Engineer: The target is DNA polymerase III subunit psi from an unclassified Methylophaga.

Target sequence: MQLSNSQQRILADMGIQRWALRREAPVVSHDQSLEPAGEAAAAAISVDAQTVLLLVMDETRLSDAAQRLLNAMLKAVSLRPEQVTTLSAGDFAQVDTASLANKAVLLLGTAVTAQLVPELSPEQPQPVTLYQARFSACFSLEEMLQRPQNKAAAWRALQQLRIVF

Starting minibinder: RRRRREREARRFVRRVERRARRLMRRLRRIFRRLRRRARRAGGSEEVLERLERVELSLMATVAFGYYELVDEYEARRRQ

In silico complex, binder last:
């Protein structure tokens, strides 16, 4: 009997804590929580209930062309700005994972993808379920502007995520 | 207030959107048929992957290009 794709995702989901979200959660095994002075750390980011899609990218400022492309991508899947939250990879690592439930997450860029969900690839995104959220990946906006063929991965990733929103 | 121009602009945008959506549906049907024919002809995985990449590139061009064009049109109209 072979495991199904969804069974394989569940097993990967349980094993990915080392890379994606380095939350400082004190509810782990209590054997170690008694030692960590100074472990009181970053406040968890709670994703707004109105958000249906998270964009994770490290660009802090977008060129006008990148902003127009992003706007066009969101309009192509009928999303309004208030339904979308944009985070850096660092901020995403601080997200309260319970607040991700039933949402879509798009990772934009090879580096961001490798950092957060290494089993995804912008070239061949196959969606995965983590924290009850659907994840996919594509190239960064600047990579899409430099090589327009990279937009194909963004279209595929958005169609994979669209079932959630 | 220039209400006639506003109504004409909204009608133009809706018309282009409908045509873009219709084109995308037609492209999906065409490529579904092409993949079936390639598979029946013994097409390799490489051939099927290339067909998928071409389809995705065309979809991205239509879907993203349409909204980029509309945004440019509306920005110019406001100036």
């Amino acid at each position: 009997m072979q495991l199904s794709n969804s069974q394989q995702r569940i097993l990967a989901d349980m094993g990915i804590q080392r890379w994606a979200l380095r939350r400082e959660a004190p509810v782990v095994s209590h054997d170690q929580s008694l030692e960590p002075a100074g472990e009181a750390a970053a406040a968890a980011i709670s994703v707004d209930a109105q958000t249906v899609l998270l964009l994770v990218m490290d660009e802090t400022r977008l060129s006008d062309a990148a902003q127009r492309l992003l706007n066009a991508m969101l309009k192509a899947v009928s999303l309004r700005p208030e339904q979308v939250t944009t985070l850096s990879a660092g901020d995403f690592a601080q997200v309260d994972t319970a607040s991700l439930a039933n949402k879509a997450v798009l990772l934009l860029g090879t580096a961001v993808t490798a950092q957060l969900v290494p089993e995804l690839s912008p070239e061949q995104p196959q969606p995965v379920t983590l924290y009850q959220a659907r994840f996919s990946a594509c190239f960064s906006l600047e990579e899409m502007l430099q090589r327009p063929q990279n937009k194909a991965a963004a279209w595929r990733a958005l169609q994979q995520l669209r079932i959630v929103f | 207030r220039r209400r006639r121009r506003e109504r004409e602009a909204r009608r133009f945008v809706r018309r282009v959107e409908r045509r873009a959506r219709r084109l995308m549906r037609r492209l999906r049907r065409i490529f579904r048929r092409l993949r079936r024919r390639a598979r029946r002809a013994g097409g390799s995985e490489e051939v099927l992957e290339r067909l998928e990449r071409v389809e995705l590139s065309l979809m991205a061009t239509v879907a993203f290009g349409y909204y980029e064009l509309v945004d440019e049109y509306e920005a110019r109209r406001r100036q």

Analyst: All structures and binding outcomes here are predictions, with no affinity measurements behind them.

Engineer: If F64H goes into the binder, is the complex predicted to be more or less stable?

Analyst: Much less stable. F64, on the binder's second helix, nestles among the target's L69, M73, A76, K151, A154, W155 and L158. With histidine there, no reliable binding arrangement emerges. The smaller, more polar ring probably suits this largely hydrophobic pocket poorly. The starting design remains the template for further replacements.

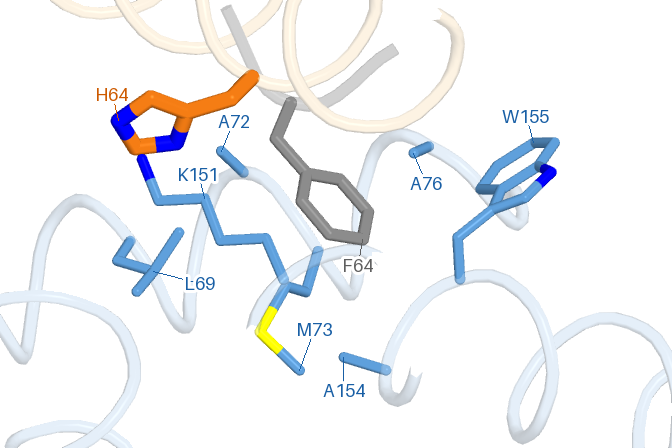
F64H laid onto the earlier design's pose near L69, M73 and W155, with the old side chain gray, the new one orange and target residues blue. Dashes in these pictures mark polar contacts in a single prediction; only those that persist from model to model count as bonds in the text.

Engineer: Does the E52R variant enhance predicted binding?

Analyst: No, it is essentially unaltered. E52, also on the second helix, only grazes the target's R156, and arginine finds no lasting partner. Even a charge reversal is tolerated, which suggests the glutamate contributes little at this stage. The template keeps E52.

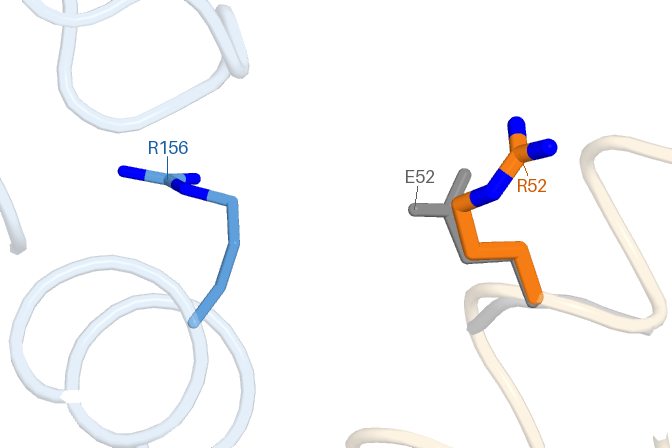
E52R beside the target's R156.

Engineer: Is R53S expected to weaken or strengthen the association?

Analyst: It does neither. Binder position 53 has no persistent contact with the target as either arginine or serine, so there appears to be little to lose. R53 stays.

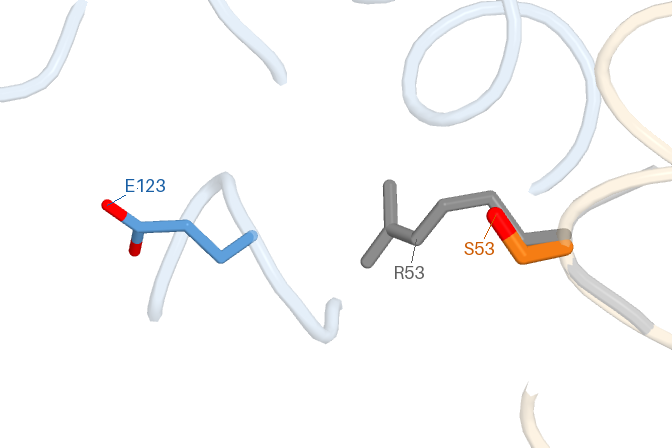
R53S with the target's E123.

Engineer: With E52I, is the modelled complex more or less stable?

Analyst: Less stable. The faint contact with the target's R156 disappears, the binder settles differently, and M24 on its first helix loses the target's W155. Since arginine is tolerated here, losing the negative charge is an unlikely explanation. A hydrophobic side chain that branches close to the backbone may sit less well on this helix than a long, polar one. E52 stays.

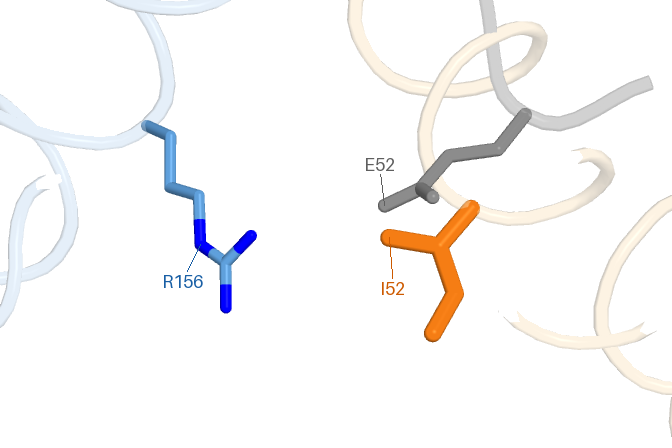
E52I beside the target's R156.

Engineer: Does S57Y enhance predicted binding?

Analyst: Yes, it does. The binder's small serine just brushes the target's A152, whereas tyrosine reaches P148 and Q149 and lies against them. Aromatic rings often fit well against proline, and the added contact surface plausibly explains the gain. Y57 joins the template.

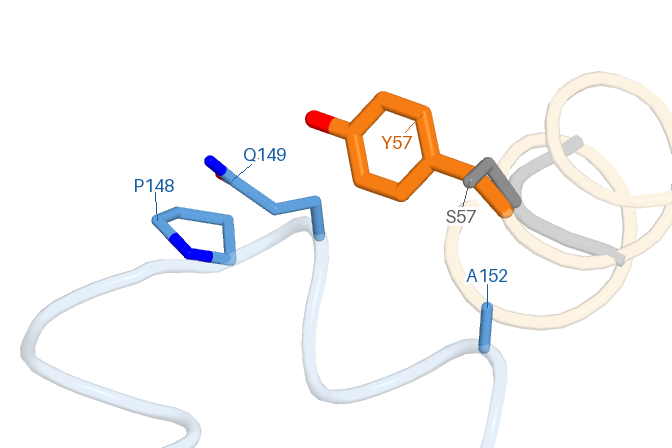
S57Y with the target's P148, Q149 and A152.

Engineer: Does E68P weaken or strengthen the computed association?

Analyst: It weakens it greatly. The binder's E68 rests against the target's L69, while proline touches A72 instead. Proline cannot donate the backbone hydrogen bond a helix needs, so it may also distort the stretch just beyond the binder's F64. The template keeps E68.

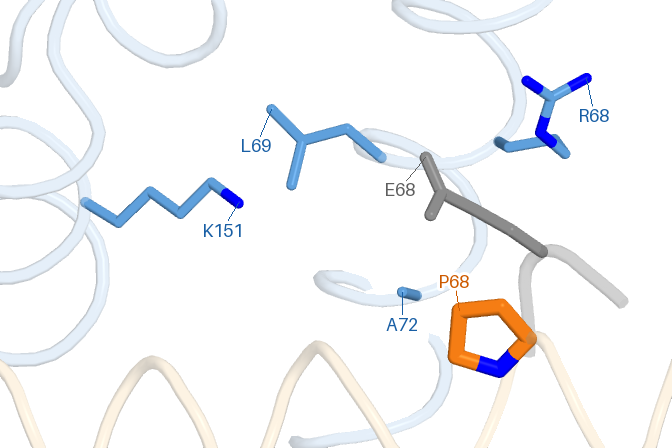
E68P near the target's R68, L69, A72 and K151.

Engineer: Would L56V make the predicted complex more or less stable?

Analyst: Much less stable. The binder's L56 lies against the target's A152 and R156. Valine keeps both and adds W155, which the binder's A60 now touches too, but the binder's M24 loses its hold on that tryptophan. Valine branches near the backbone and is less favorable in helices, so it may alter how the binder sits. Added contacts need not mean a better fit, and L56 stays.

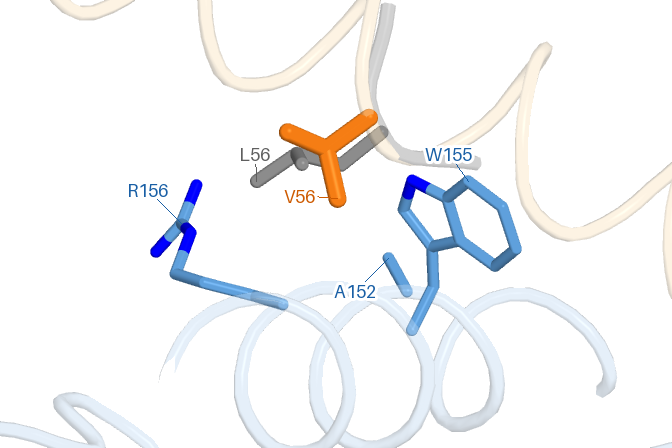
L56V with the target's A152, W155 and R156.

Engineer: Is the E68N variant predicted to enhance binding?

Analyst: No, it reduces binding sharply. The binder's glutamate leans on the target's L69, but the shorter asparagine only skims the target's R68 and A72. Like proline, asparagine lacks glutamate's reach and charge and is a poorer helix former, and any of these differences could matter. E68 stays.

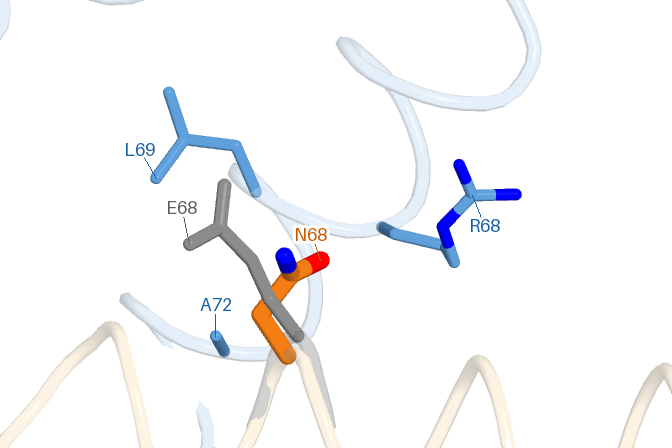
E68N near the target's R68, L69 and A72, with the old binder laid onto the new pose.

Engineer: Does Y67H weaken or strengthen the modelled association?

Analyst: It strengthens it. Histidine at this second-helix position touches the target's A72, K75 and A76, just as tyrosine does, and the neighboring binder residue E68 gains contact with A72. The smaller ring may let the helix settle more snugly, though such similar contacts leave the reason uncertain. H67 enters the template.

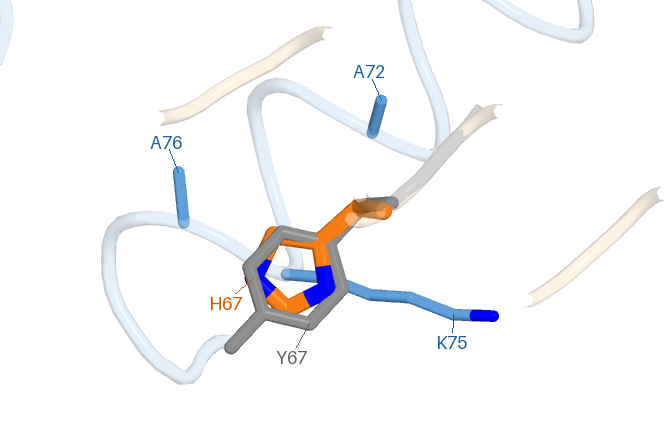
Y67H against the target's A72, K75 and A76.

Engineer: If E52Q and F64W go in together, is the complex predicted to be more or less stable?

Analyst: Far less stable. In the current template, the binder's E52 forms a salt bridge with the target's R156, which neutral glutamine reduces to a glancing touch. Tryptophan occupies the pocket that held F64, gaining the target's A72 but losing A76. Elsewhere, the binder's L56 picks up W155 and its E68 loses A72. The missing charge pair, the bulkier ring or both could be responsible. Neither replacement is kept.

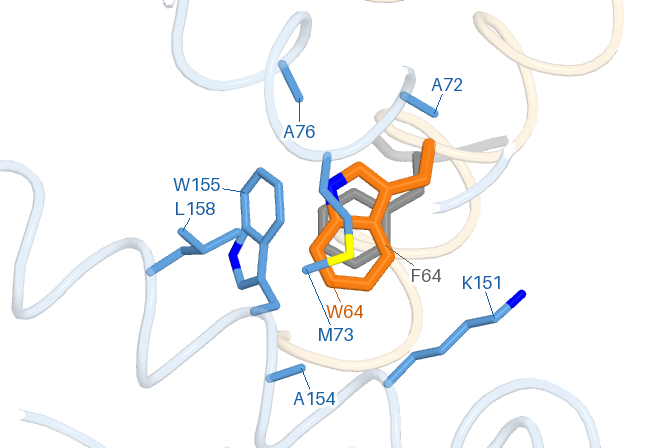
F64W among the target's A72, M73, A76, K151, A154, W155 and L158.

Engineer: Does R50A enhance predicted binding?

Analyst: No, it reduces it severely, and the binder can no longer be placed with confidence. R50, on the second helix, has no sustained contact with the target, so the contacts do not explain this. It might support the binder's own structure or charge balance. The template keeps R50.

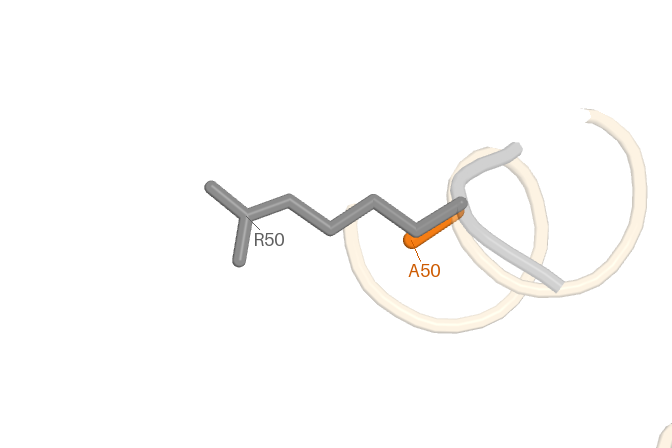
R50A laid onto the earlier design's pose, with no target residue close enough to draw.

Engineer: Are L56D and T61E together expected to weaken or strengthen the association?

Analyst: They strengthen it. Aspartate at binder position 56 preserves leucine's contacts with the target's A152 and R156, adds W155 and forms a salt bridge with R156. At position 61, threonine has no regular partner, but glutamate makes a salt bridge with the target's K151. The binder's E52 also settles against R156, and its F64 gains A72.

Acidic side chains make chemical sense beside this positively charged patch, and the new pairing could be why aspartate is accommodated where valine is not. Neither replacement appears alone, so the credit cannot be divided. Both go into the template.

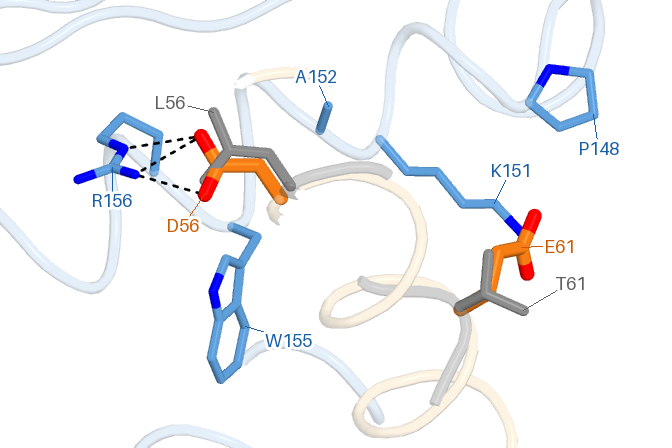
L56D and T61E with the target's P148, K151, A152, W155 and R156.

Engineer: With L58N, is the computed complex more or less stable?

Analyst: About equally stable. Although binder position 58 lies between residues that touch the target, neither leucine nor asparagine engages it consistently. That probably explains why a polar side chain is tolerated. L58 stays.

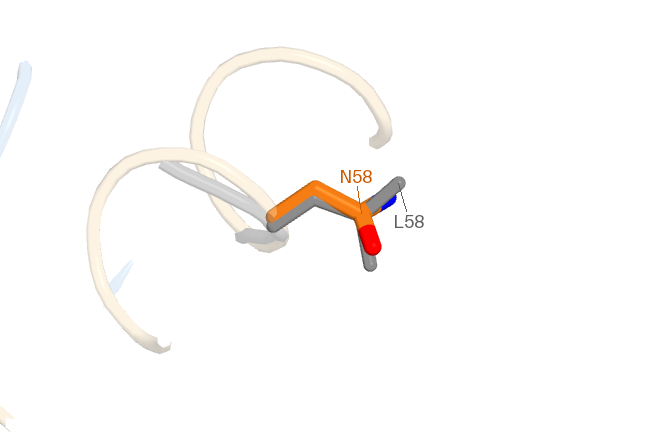
L58N with the old binder laid onto the new pose and no target residue near enough to draw.

Engineer: Does R53S enhance predicted binding in the present template?

Analyst: No, binding is again about the same. The binder's R53 now lightly touches the target's A152 and its loop residue E123, while serine retains only the brush with A152. The approach to E123 seems too slight to matter. R53 stays.

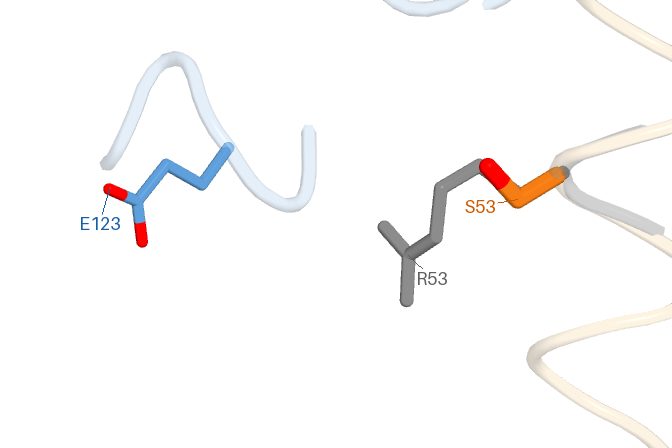
R53S in the updated template, with the target's E123.

Engineer: Does E49R weaken or strengthen the modelled association?

Analyst: Neither. E49, on the binder's second helix, makes no lasting contact with the target, and arginine only just reaches the target's Q124. So marginal a contact apparently adds little, and the template keeps E49.

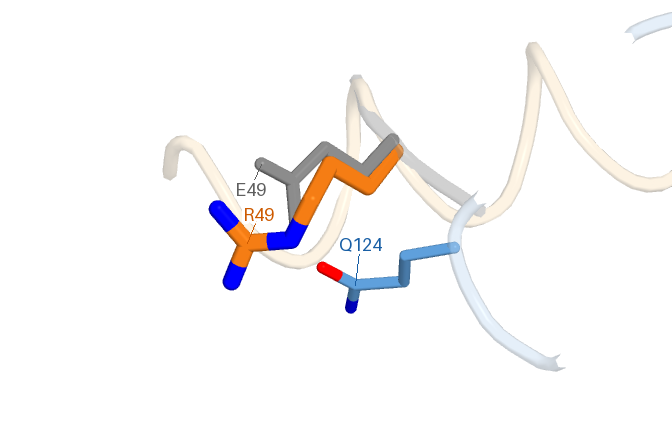
E49R near the target's Q124, with the old binder laid onto the new pose.

Engineer: Would E49R combined with E72D make the predicted complex more or less stable?

Analyst: It is about equally stable. The binder's R49 again grazes the target's Q124. Binder position 72 stays clear of the target with either acidic side chain, so shortening it leaves the interface much as it was. Neither replacement is carried forward.

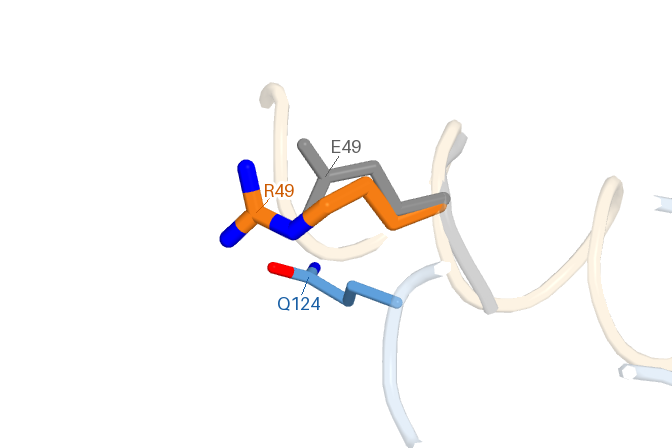
E49R, from the variant that also carries E72D, near the target's Q124.

Engineer: Does the variant with A60K and E68I enhance predicted binding?

Analyst: No, it reduces binding drastically, leaving no dependable model of the complex. In the template, the binder's A60 fits against the target's K151 and W155, and its E68 against A72. Lysine could crowd that space and repel K151, while isoleucine removes a glutamate that has proved sensitive to replacement. This round cannot separate the two effects, and the template is unchanged.

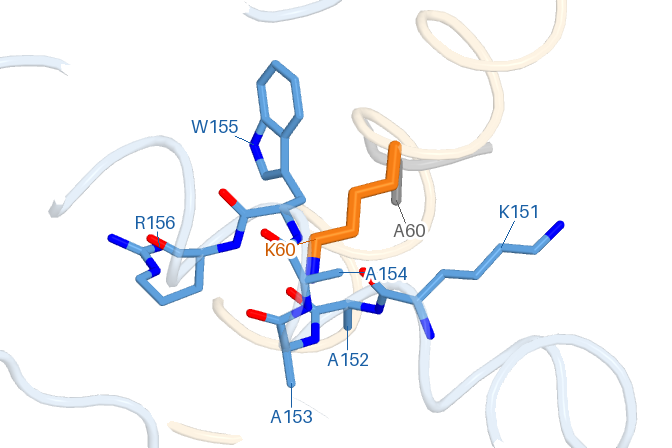
A60K laid onto the earlier design's pose, beside the target's stretch from K151 to R156.

Engineer: Which design comes out best overall?

Analyst: The template carrying S57Y, Y67H, L56D and T61E. It is predicted to bind far better than the starting design, and its interface is modelled with confidence.

Final sequence: RRRRREREARRFVRRVERRARRLMRRLRRIFRRLRRRARRAGGSEEVLERLERVEDYLMAEVAFGYHELVDEYEARRRQ

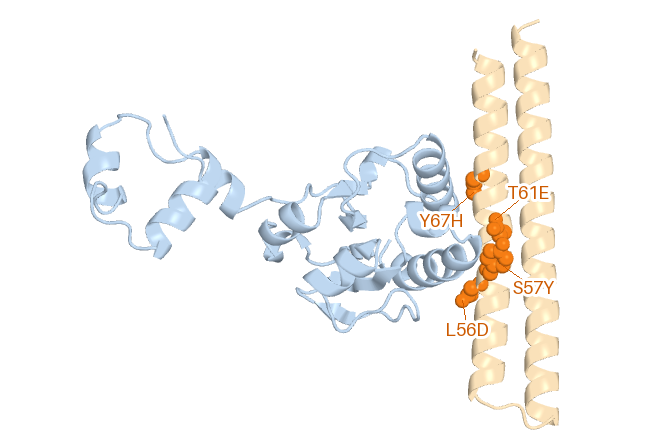
The final complex, with the target pale blue, the binder pale orange and side chains that differ from the start as orange spheres.

Engineer: What does this target want from a binder?

Analyst: The predictions favor a hydrophobic center bordered by acidic residues, mostly presented by the binder's second helix. Phenylalanine at binder position 64 fills the pocket lined by the target's L69, M73, W155 and L158. The binder's M24, M59, A60 and A63 gather around W155. Around this center, the predictions favor tyrosine at 57 against the target's P148 and Q149, histidine at 67 against A72, K75 and A76, and glutamate at 68 beside A72.

The binder's acidic residues answer the target's positive charges: E52 and D56 pair with R156, E61 with K151, and D71 with K75. The predicted benefit of D56 and E61 is seen only for the two together.

The predictions argue against histidine at binder position 64, proline or asparagine at 68, isoleucine at 52 and valine at 56. Those last two both cost the contact between the binder's M24 and the target's W155. The combinations E52Q with F64W and A60K with E68I are also disfavored. Binder positions 49, 53, 58 and 72 tolerate the replacements tried, but lying outside the interface is no guarantee of freedom, since the predictions strongly favor keeping R50 over alanine.